The binder covers a helical face of its target, the flagellar protein FliT from Burkholderiaceae, reaching down to the loop at the chain's start. FliT is known as a chaperone in flagellar assembly. The face is mixed: small alanines and a few greasy side chains lie among glutamates, aspartates and arginines, so a binder meets both flat patches and strong charges. The binder is an antibody Fv, with heavy chain HC and light chain LC. Both the structures and the effects of each swap are computed from modelled interfaces; none has been measured in an experiment.

Target sequence: MNSPLELFSYYEAIAAVTARMLNAARSDDWNQLFKLQTEYERLIDEIRPIDARVVLDEPGRQTKHDLIRRILDNDAGIRELASPRIARLSALIASDRQTRALHDMYGMKPIRN

Starting binder: VH: QVQLQESGAELVRPGASVKLSCKASGYTFTYFAINWVKQRPGQGLEWIGNIYPGNGNTNYNQKFKDKATLTVDKSSNTAYIQLSSPTSEDSAVYYCTRGLSGEAYWGQGTTLTVSA VL: DIQLTQSPALMSASPGEKVTMTCSASSSIGRVYWYQQKPRSSPKPWIYLTYNLQSGVPARFSGSGSGTSYSLTISSMEAEDAATYYCQQLSSDPPTFGGGTKLELK

Folding the sequences together gives this model.
């Protein structure tokens, strides 16, 4: 049986990962953001069935609400910083799938951006 | 940079209530629970309970619910554990933590000695 | 409460040896967490969600297991690995810890 404390530990882990993702986005460390995105997705997949089974009392529902609000605030910040870059990178990568030369160019490109 | 700084060692007589502190820095205090964990010499670790500073919600291990009271002071980013009617069984190192899984951070521990 | 039984309670290993210690739960749990503790220091998170190394933990460490049986393995013992290791569960209230495995350098 999954406990409220287990559920909250998953929400706290997600909050920590999204905070790290926000810092990575602010620092233009997109490799780190990609790694953290994978961990974030895994944690979300794991929390879903726990969240569906765990019954919370009123203080527990308030705690859950507060944790989710913090996660959503972090997620919004990440999306604000990442969306223009992701769209730009996706456009460049789509062009690259037909031409490997651009991939080689990015592999030699330094961190001046 | 997350740091949890616990209060210094305490020596108390049986029955003299004691309050230990844990000052948090390097993060937004109200975003994460503070847990308290007891370790007696040569023995394992026991979770006492936690408190969420943002809303004051507490969760206690039933074993400790009549022994420990958890509080916070949001203005000083400090969590407290108060132990009522201490006995020799309460002599231990008390740790505060932010989290118990993932990115957990532990204070240095406060040694409490209860002597007759 | 879920009881976690760690074995062995005490073990020794020479540099380079493979080390495996176990954590048995009194009923099925989903995930286990491992802590390393050295004398006069607080426990340090070491492995989370059964398999994942905390930041800074050497790659020679690994975690495995499911259900009621979990293990921490060191592929090649180093002197700095001498410590006490605790397992922990969060699947049932209250959170509980194992009694520890003290690992000494031989």
């Amino acid at each position: 049986m999954n406990s409220p404390l287990e559920l909250f530990s998953y929400y706290e882990a997600i909050a920590a990962v999204t905070a790290r993702m926000l810092n990575a986005a602010r620092s233009d460390d997109w490799n780190q953001l990609f790694k953290l995105q994978t961990e974030y997705e895994r944690l979300i997949d794991e929390i879903r069935p726990i969240d569906a089974r765990v019954v919370l009392d009123e203080p527990g529902r308030q705690t859950k609400h507060d944790l989710i609000r913090r996660i959503l605030d972090n997620d919004a910040g990440i999306r604000e910083l990442a969306s223009p870059r992701i769209a730009r990178l996706s456009a460049l990568i789509a062009s690259d799938r037909q031409t490997r030369a651009l991939h080689d160019m990015y592999g030699m490109k330094p961190i001046r951006n | 940079q997350v740091q949890l700084q616990e209060s210094g060692a305490e020596l108390v007589r049986p029955g003299a209530s004691v309050k230990l502190s844990c000052k948090a820095s390097g993060y937004t205090f109200t975003y994460f629970a503070i847990n308290w964990v007891k370790q007696r010499p040569g023995q394992g670790l026991e979770w006492i309970g936690n408190i969420y500073p943002g809303n004051g919600n507490t969760n206690y291990n039933q074993k400790f619910k009549d022994k420990a009271t958890l509080t916070v002071d949001k203005s000083s980013n400090t969590a407290y554990i108060q132990l009522s009617s201490p006995t020799s069984e309460d002599s231990a190192v008390y740790y505060c933590t932010r989290g118990l899984s993932g990115e957990a951070y532990w204070g240095q521990g406060t040694t409490l000695t209860v002597s007759a | 409460d879920i009881q976690l039984t760690q074995s062995p309670a005490l073990m020794s290993a020479s540099p380079g040896e493979k080390v495996t210690m176990t954590c048995s739960a009194s009923s099925s749990i989903g995930r286990v967490y491992w802590y390393q503790q050295k004398p006069r220091s607080s426990p340090k998170p070491w492995i989370y969600l059964t398999y994942n190394l905390q930041s800074g933990v050497p790659a020679r460490f690994s975690g495995s297991g499911s259900g009621t049986s979990y293990s921490l393995t060191i592929s090649s013992m180093e002197a700095e690995d001498a410590a006490t290791y605790y397992c922990q569960q969060l699947s049932s209230d209250p959170p509980t810890f194992g009694g520890g495995t003290k690992l000494e350098l031989k």

Residues are numbered sequentially along each chain as shown, not by an antibody scheme. In the starting model, HC Tyr52 packs on target Phe8, Glu12 and Thr63, HC Glu103 forms a salt bridge with target Arg20, and LC Arg31 forms one with target Glu46. LC Leu49 rests on target Tyr10, while LC Asp93 and Pro95 meet target Ser3 and Leu5. Each round below is compared with the parent, the best design so far.

Applied to this binder, HC Thr30 to Asp in CDR-H1 together with HC Leu100 to Ser in CDR-H3 is predicted to be strongly beneficial for binding the target. Thr30 had a backbone hydrogen bond to target Arg70; Asp30 only grazes Gln62. Leu100 had no steady partner, whereas the backbone of Ser100 hydrogen-bonds to Glu12. The pose shifts too, bringing HC Phe32 onto Thr63 and HC Tyr31 onto Asp66. A small polar residue probably sits more easily beside Glu12 than leucine does, though the two swaps cannot be separated. Both enter the parent.

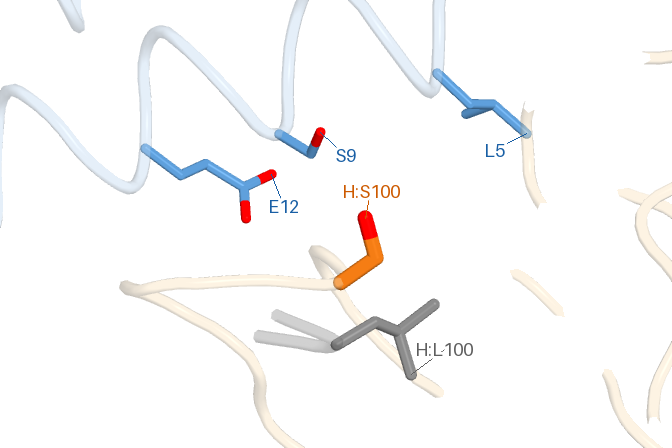
HC Leu100 to Ser near target Leu5, Ser9 and Glu12, with the old side chain in gray, the new one in orange and the target's residues in blue. In every panel, a dashed line is a polar contact in that particular model; some don't hold up in repeat predictions, and the text doesn't count them.

With HC Tyr31 to Phe, HC Phe32 to Met and LC Tyr48 to Asp in place, the binder appears to underperform the parent by a wide margin. In the parent, HC Tyr31 packs on target Gln62 and Asp66, HC Phe32 covers Thr63, Asp66 and Leu67, and LC Tyr48, a framework residue, lies on Ala13. The variant's model is too uncertain for its new contacts to be read. The loss of aromatic surface at HC 32 and LC 48 may contribute, but no one swap can be blamed. The parent stands.

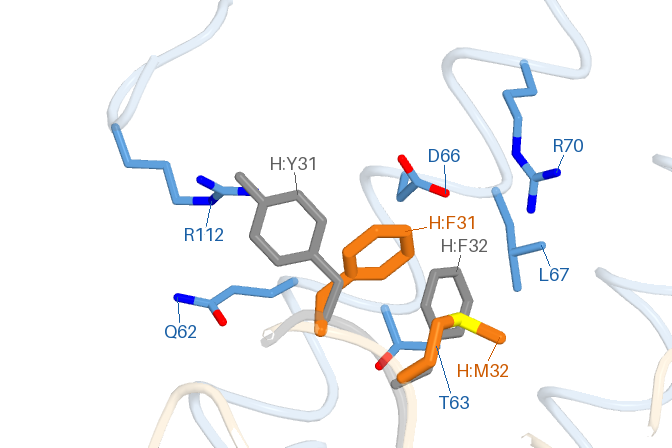
HC Tyr31 to Phe and Phe32 to Met, laid onto the earlier design's pose, with target Gln62, Thr63, Asp66, Leu67, Arg70 and Arg112.

Binding to the target is what is examined for the variant with LC Asp93 to Leu and LC Pro95 to Ala, both in CDR-L3, and the predicted result is a loss relative to the parent. Asp93 hydrogen-bonds to target Ser3; Leu93 packs on Leu5 instead. Pro95 packs on Leu5, which Ala95 hardly reaches. HC Trp47 gains contact with Leu5, but LC Asn52 loses its hydrogen bond to Glu39. A likely factor is that leucine's side chain cannot hydrogen-bond to Ser3. Neither swap is kept.

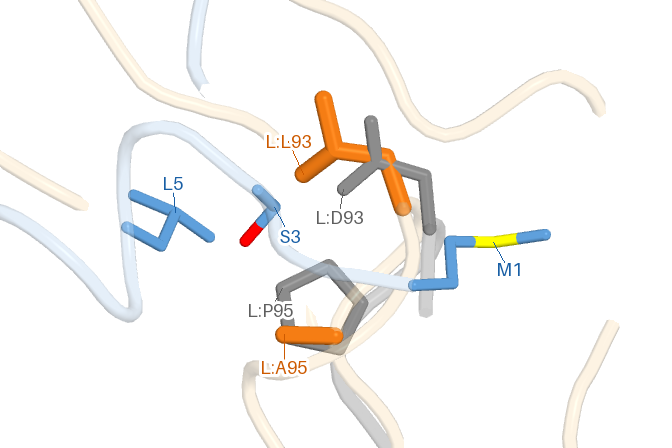
LC Asp93 to Leu and Pro95 to Ala beside target Met1, Ser3 and Leu5.

The consequence of HC Tyr31 to Trp with HC Ser101 to Gly is weakened binding, according to the model. Trp31 leaves target Gln62 and Asp66 for Arg70, packing there and making a backbone hydrogen bond. Ser101, in CDR-H3, packs on Ser9 and hydrogen-bonds to Glu12 and to the backbones of Ser9 and Ala13; Gly101 merely brushes Ala13. The pose shifts, and HC Phe32 loses Thr63, Asp66 and Leu67. Glycine has no side chain to pack on Ser9, which may be part of the cost. The parent is unchanged.

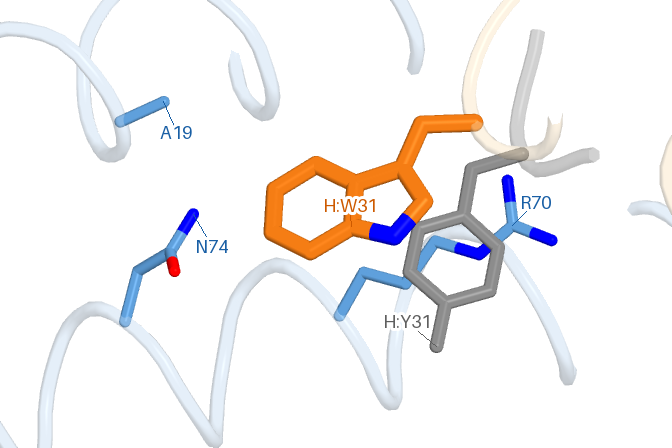
HC Tyr31 to Trp, with the old binder laid onto the new pose, near target Ala19, Arg70 and Asn74.

Applied to this binder, HC Glu103 to Arg, LC Tyr33 to Asn and LC Ser91 to Tyr are together predicted to be severely detrimental to binding the target. In the parent, HC Glu103 in CDR-H3 forms a salt bridge with target Arg70 and packs on Glu12. LC Tyr33 in CDR-L1 packs on and hydrogen-bonds to Ser9, and LC Ser91 in CDR-L3 hydrogen-bonds to Glu6. No reliable arrangement emerges for the variant. Reversing the charge at HC 103 would set arginine against arginine, a plausible contributor. All three swaps are dropped.

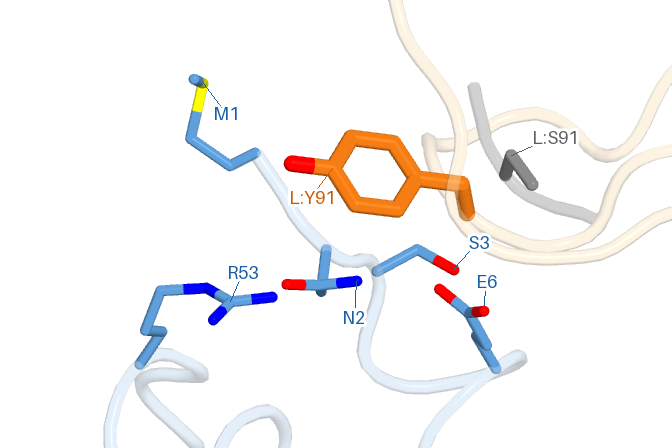
LC Ser91 to Tyr near target Met1, Asn2, Ser3, Glu6 and Arg53.

With HC Phe32 to Lys and HC Ser101 to Asn in place, the binder appears to fall far behind the parent. Phe32 spreads its ring over target Thr63, Asp66 and Leu67, while Ser101 makes its hydrogen bonds around Ser9, Glu12 and Ala13. The model gives no dependable placement for either replacement. Lysine cannot supply the aromatic surface that covers Leu67, which may matter here, but the effect of Asn101 is not isolated. The parent goes on as before.

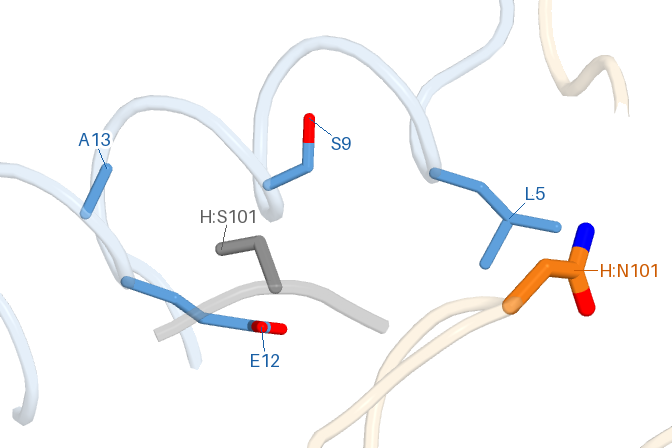
HC Ser101 to Asn, laid onto the earlier design's pose, with target Leu5, Ser9, Glu12 and Ala13.

Binding to the target is what is examined for the variant with LC Arg31 to Trp and LC Tyr33 to Leu, both in CDR-L1, and the modelled result is a loss relative to the parent. Arg31 forms a salt bridge with target Glu46 and hydrogen-bonds to Tyr10, despite the like charge of nearby Arg42. Tyr33 packs on and hydrogen-bonds to Ser9. In the variant's different pose, both new side chains pack on Met105. Uncharged tryptophan cannot replace the salt bridge, a probable part of the loss. The swaps are not carried forward.

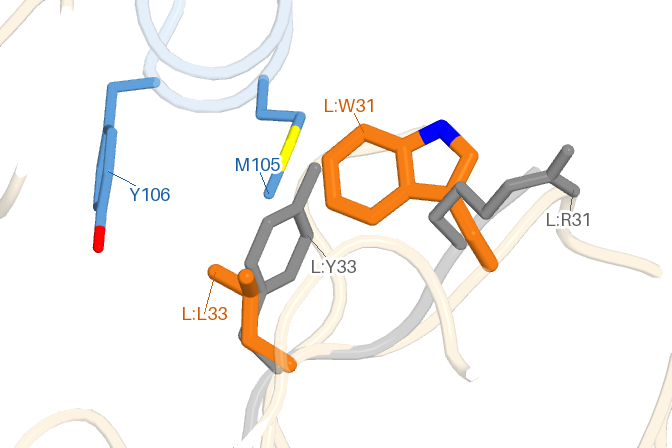
LC Arg31 to Trp and Tyr33 to Leu, with the old binder laid onto the new pose, near target Met105 and Tyr106.

The consequence of HC Tyr31 to Ser with HC Gly102 to Lys is greatly weakened predicted binding. Tyr31 packs on target Gln62 and Asp66 and makes a backbone hydrogen bond to Thr63; Gly102, in CDR-H3, lightly touches Glu12, Ala13 and Ala16. The new contacts cannot be read with confidence. Serine is too small to cover what the tyrosine ring covers, which may explain some of the drop, with Lys102's share unknown. The parent keeps Tyr31 and Gly102.

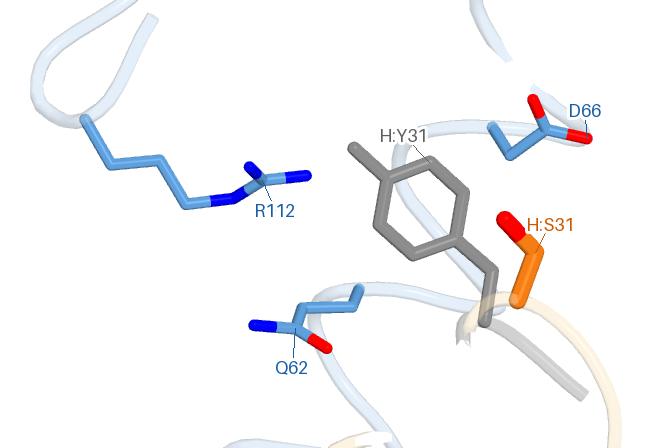
HC Tyr31 to Ser, laid onto the earlier design's pose, with target Gln62, Asp66 and Arg112.

Applied to this binder, HC Phe32 to Tyr, HC Ser101 to Ala and LC Asn52 to Leu are together predicted to be beneficial for binding the target. Tyr32 keeps the packing on target Thr63, Asp66 and Leu67 and adds hydrogen bonds to Asp66 and Arg70. Ala101 gives up the serine side chain's hydrogen bonds but still packs on Ser9 and keeps its backbone bond to Glu12. In CDR-L2, Leu52 trades a hydrogen bond to Glu39 for packing on Glu39 and Leu43. Tyrosine's added hydroxyl, on a ring that still packs, may help. All three swaps join the parent.

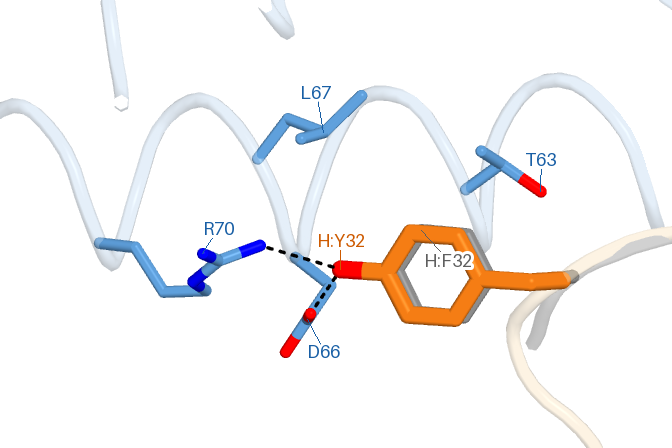
HC Phe32 to Tyr among target Thr63, Asp66, Leu67 and Arg70.

With HC Gly99 to Lys and HC Gly102 to Ala in place, both in CDR-H3, the binder appears to outbind the parent. Lys99 touches target Glu12 as faintly as Gly99 did, and Ala102 makes only light contact with Ala13, Glu39 and Leu43. The larger change is a shift in pose: HC Tyr31 moves from Gln62, Thr63 and Asp66 to Arg70, and HC Tyr32 now packs on Glu12 and Ala16. The direct contacts of the swapped residues do not explain the gain. Both swaps are carried forward.

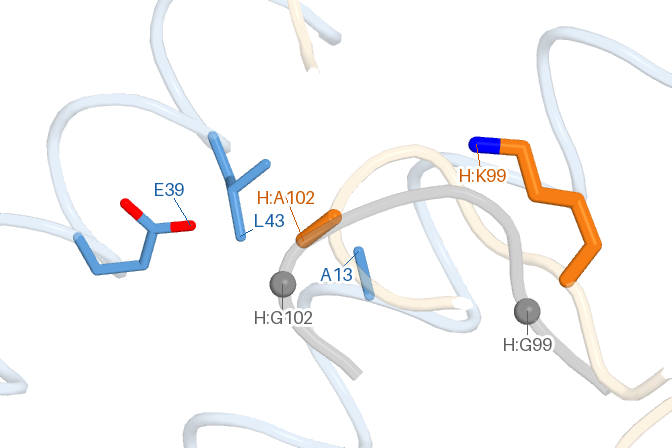
HC Gly102 to Ala and Gly99 to Lys, with the old binder laid onto the new pose, near target Ala13, Glu39 and Leu43.

Binding to the target is what is examined for the variant with LC Arg31 to Ser and LC Tyr48 to Leu, and the predicted result is a large loss relative to the parent. Arg31 holds target Glu46 in a salt bridge, and Tyr48 packs on and hydrogen-bonds to Glu39. Neither replacement keeps a steady contact. Elsewhere, the salt bridge from HC Glu103 to Arg20 disappears. Replacing both residues with side chains that cannot make these polar links probably hurts, though the shares are unknown. The parent remains.

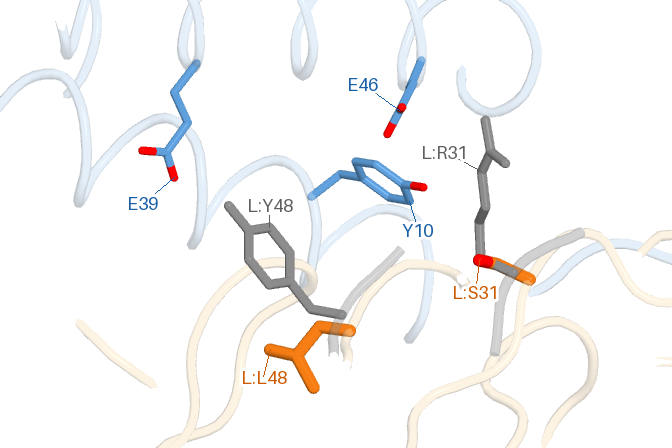
LC Arg31 to Ser and Tyr48 to Leu near target Tyr10, Glu39 and Glu46.

The consequence of LC Arg31 to Tyr with LC Tyr48 to Glu is, by prediction, much weaker binding. Tyr31 only skims target Tyr10 and Glu46, without the salt bridge, and Glu48 finds no steady partner. HC Glu103 again loses Arg20, and LC Leu49 comes off Tyr10. Glutamate at LC 48 would face the like charge of Glu39, a reasonable suspect alongside the lost arginine. Both original residues stay.

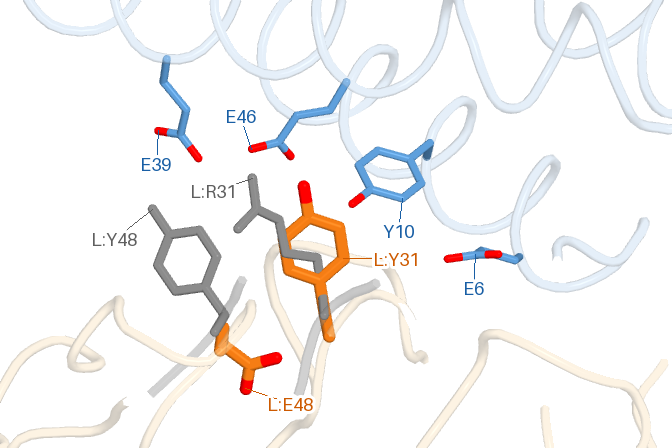
LC Arg31 to Tyr and Tyr48 to Glu near target Glu6, Tyr10, Glu39 and Glu46.

Applied to this binder, HC Asn57 to Ile, LC Arg31 to Val and LC Leu52 to Glu are together predicted to be detrimental to binding the target. Asn57, in CDR-H2, hydrogen-bonds to target Thr63 and to the backbone of Pro59; Ile57 only packs on Pro59. Val31 makes no steady contact, while Glu52 still packs on Arg42, as Leu52 did. LC Tyr48 also loses Glu39. Isoleucine and valine cannot replace the lost polar links, which may account for part of the result. The parent is kept.

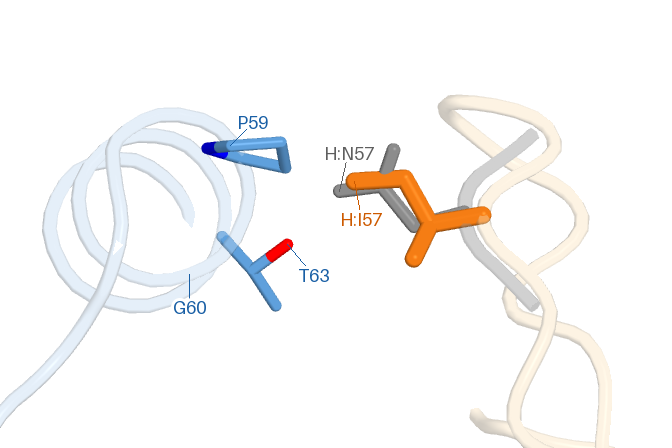
HC Asn57 to Ile near target Pro59, Gly60 and Thr63.

With LC Leu49 to Phe and LC Asp93 to Val in place, the binder appears to underperform the parent. Phe49, in CDR-L2, keeps target Tyr10 and adds packing on Arg42 and Leu43. Val93 still packs on Leu5 but loses both the packing on Ser3 and the hydrogen bond to it. Valine's inability to form that bond may outweigh the extra contact from phenylalanine, though the pair was not split. Neither swap advances.

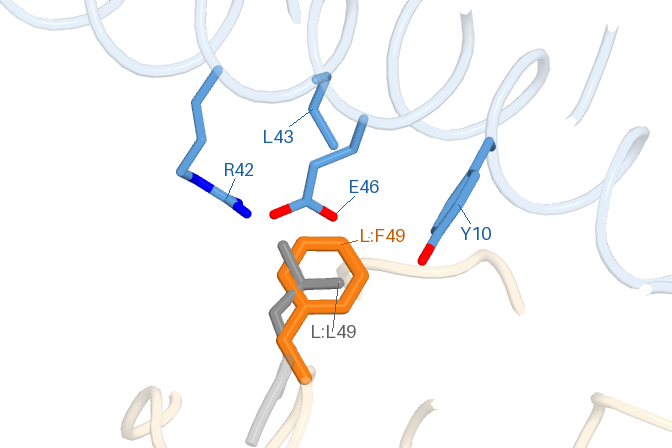
LC Leu49 to Phe near target Tyr10, Arg42, Leu43 and Glu46.

Binding to the target is what is examined for the variant with HC Ser100 to Pro and LC Pro95 to Phe, and the modelled result is a large loss relative to the parent. Ser100 packs on target Glu12 and Ala13; Pro100 reaches Phe8, Ser9 and Glu12. Phe95 keeps Leu5 and adds Ser3. Yet the pose shifts, with HC Tyr31 leaving Arg70 and HC Tyr32 losing Glu12 and Ala16. Proline's rigidity may reshape the loop, but the local contacts alone do not explain the drop. The parent is retained.

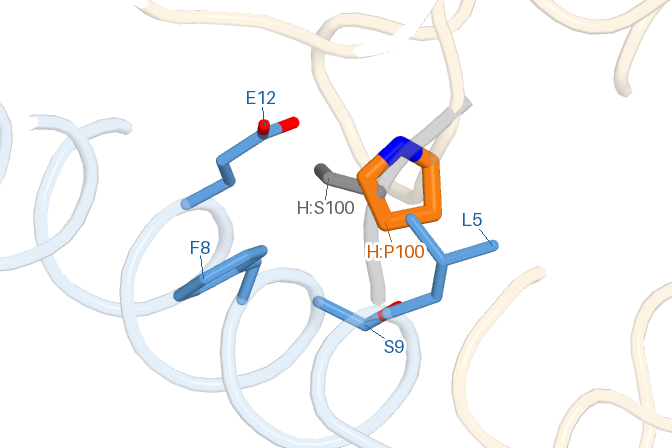
HC Ser100 to Pro, with the old binder laid onto the new pose, near target Leu5, Phe8, Ser9 and Glu12.

The best design overall is therefore the parent that took in Lys99 and Ala102. It also carries HC Asp30, Tyr32, Ser100 and Ala101 and LC Leu52, and it is predicted to bind far better than the starting binder.

Best design: VH: QVQLQESGAELVRPGASVKLSCKASGYTFDYYAINWVKQRPGQGLEWIGNIYPGNGNTNYNQKFKDKATLTVDKSSNTAYIQLSSPTSEDSAVYYCTRKSAAEAYWGQGTTLTVSA VL: DIQLTQSPALMSASPGEKVTMTCSASSSIGRVYWYQQKPRSSPKPWIYLTYLLQSGVPARFSGSGSGTSYSLTISSMEAEDAATYYCQQLSSDPPTFGGGTKLELK

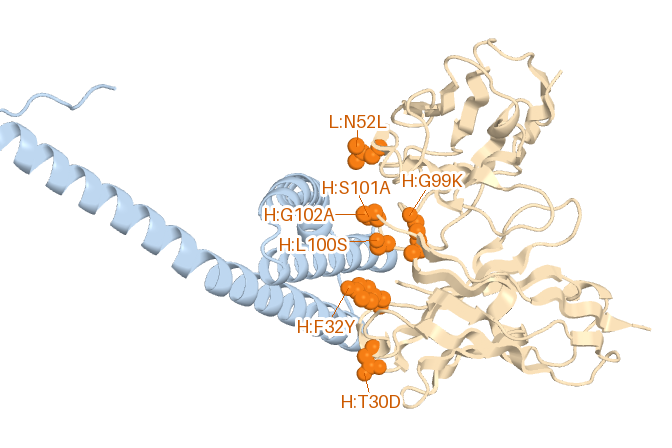
The whole final complex, with the target in pale blue, the binder in pale orange and the side chains that differ from the start as orange spheres.

What this target wants, as far as the predictions go, is a binder that matches its charges and lays aromatic rings between them. Every round combined swaps, so each lesson is a leaning rather than a proof. At HC 31 and 32 the predictions favor tyrosine: its ring packs beside Arg70, Glu12 and Ala16, and the other residues tried at 31, as well as methionine and lysine at 32, came only in losing sets. HC 103 should stay acidic to pair with target Arg20, and LC 31 should stay arginine to hold Glu46, since all four uncharged replacements there sat in weaker variants. LC Tyr48 suits Glu39; acidic or purely greasy side chains there are best avoided.

Polar side chains that hydrogen-bond are favored at HC 57, facing Thr63 and Pro59, and at LC 93, facing Ser3, where greasy replacements accompanied losses. LC Pro95 suits Leu5 better than the smaller or larger residue tried, though never in isolation. In CDR-H3, small residues are favored at HC 100, 101 and 102, close to the helix, but glycine at 101 and proline at 100 are doubtful choices. Leucine at LC 52 and lysine at HC 99 arrived in improving sets, so they are reasonable to keep, with their own contributions still unsettled.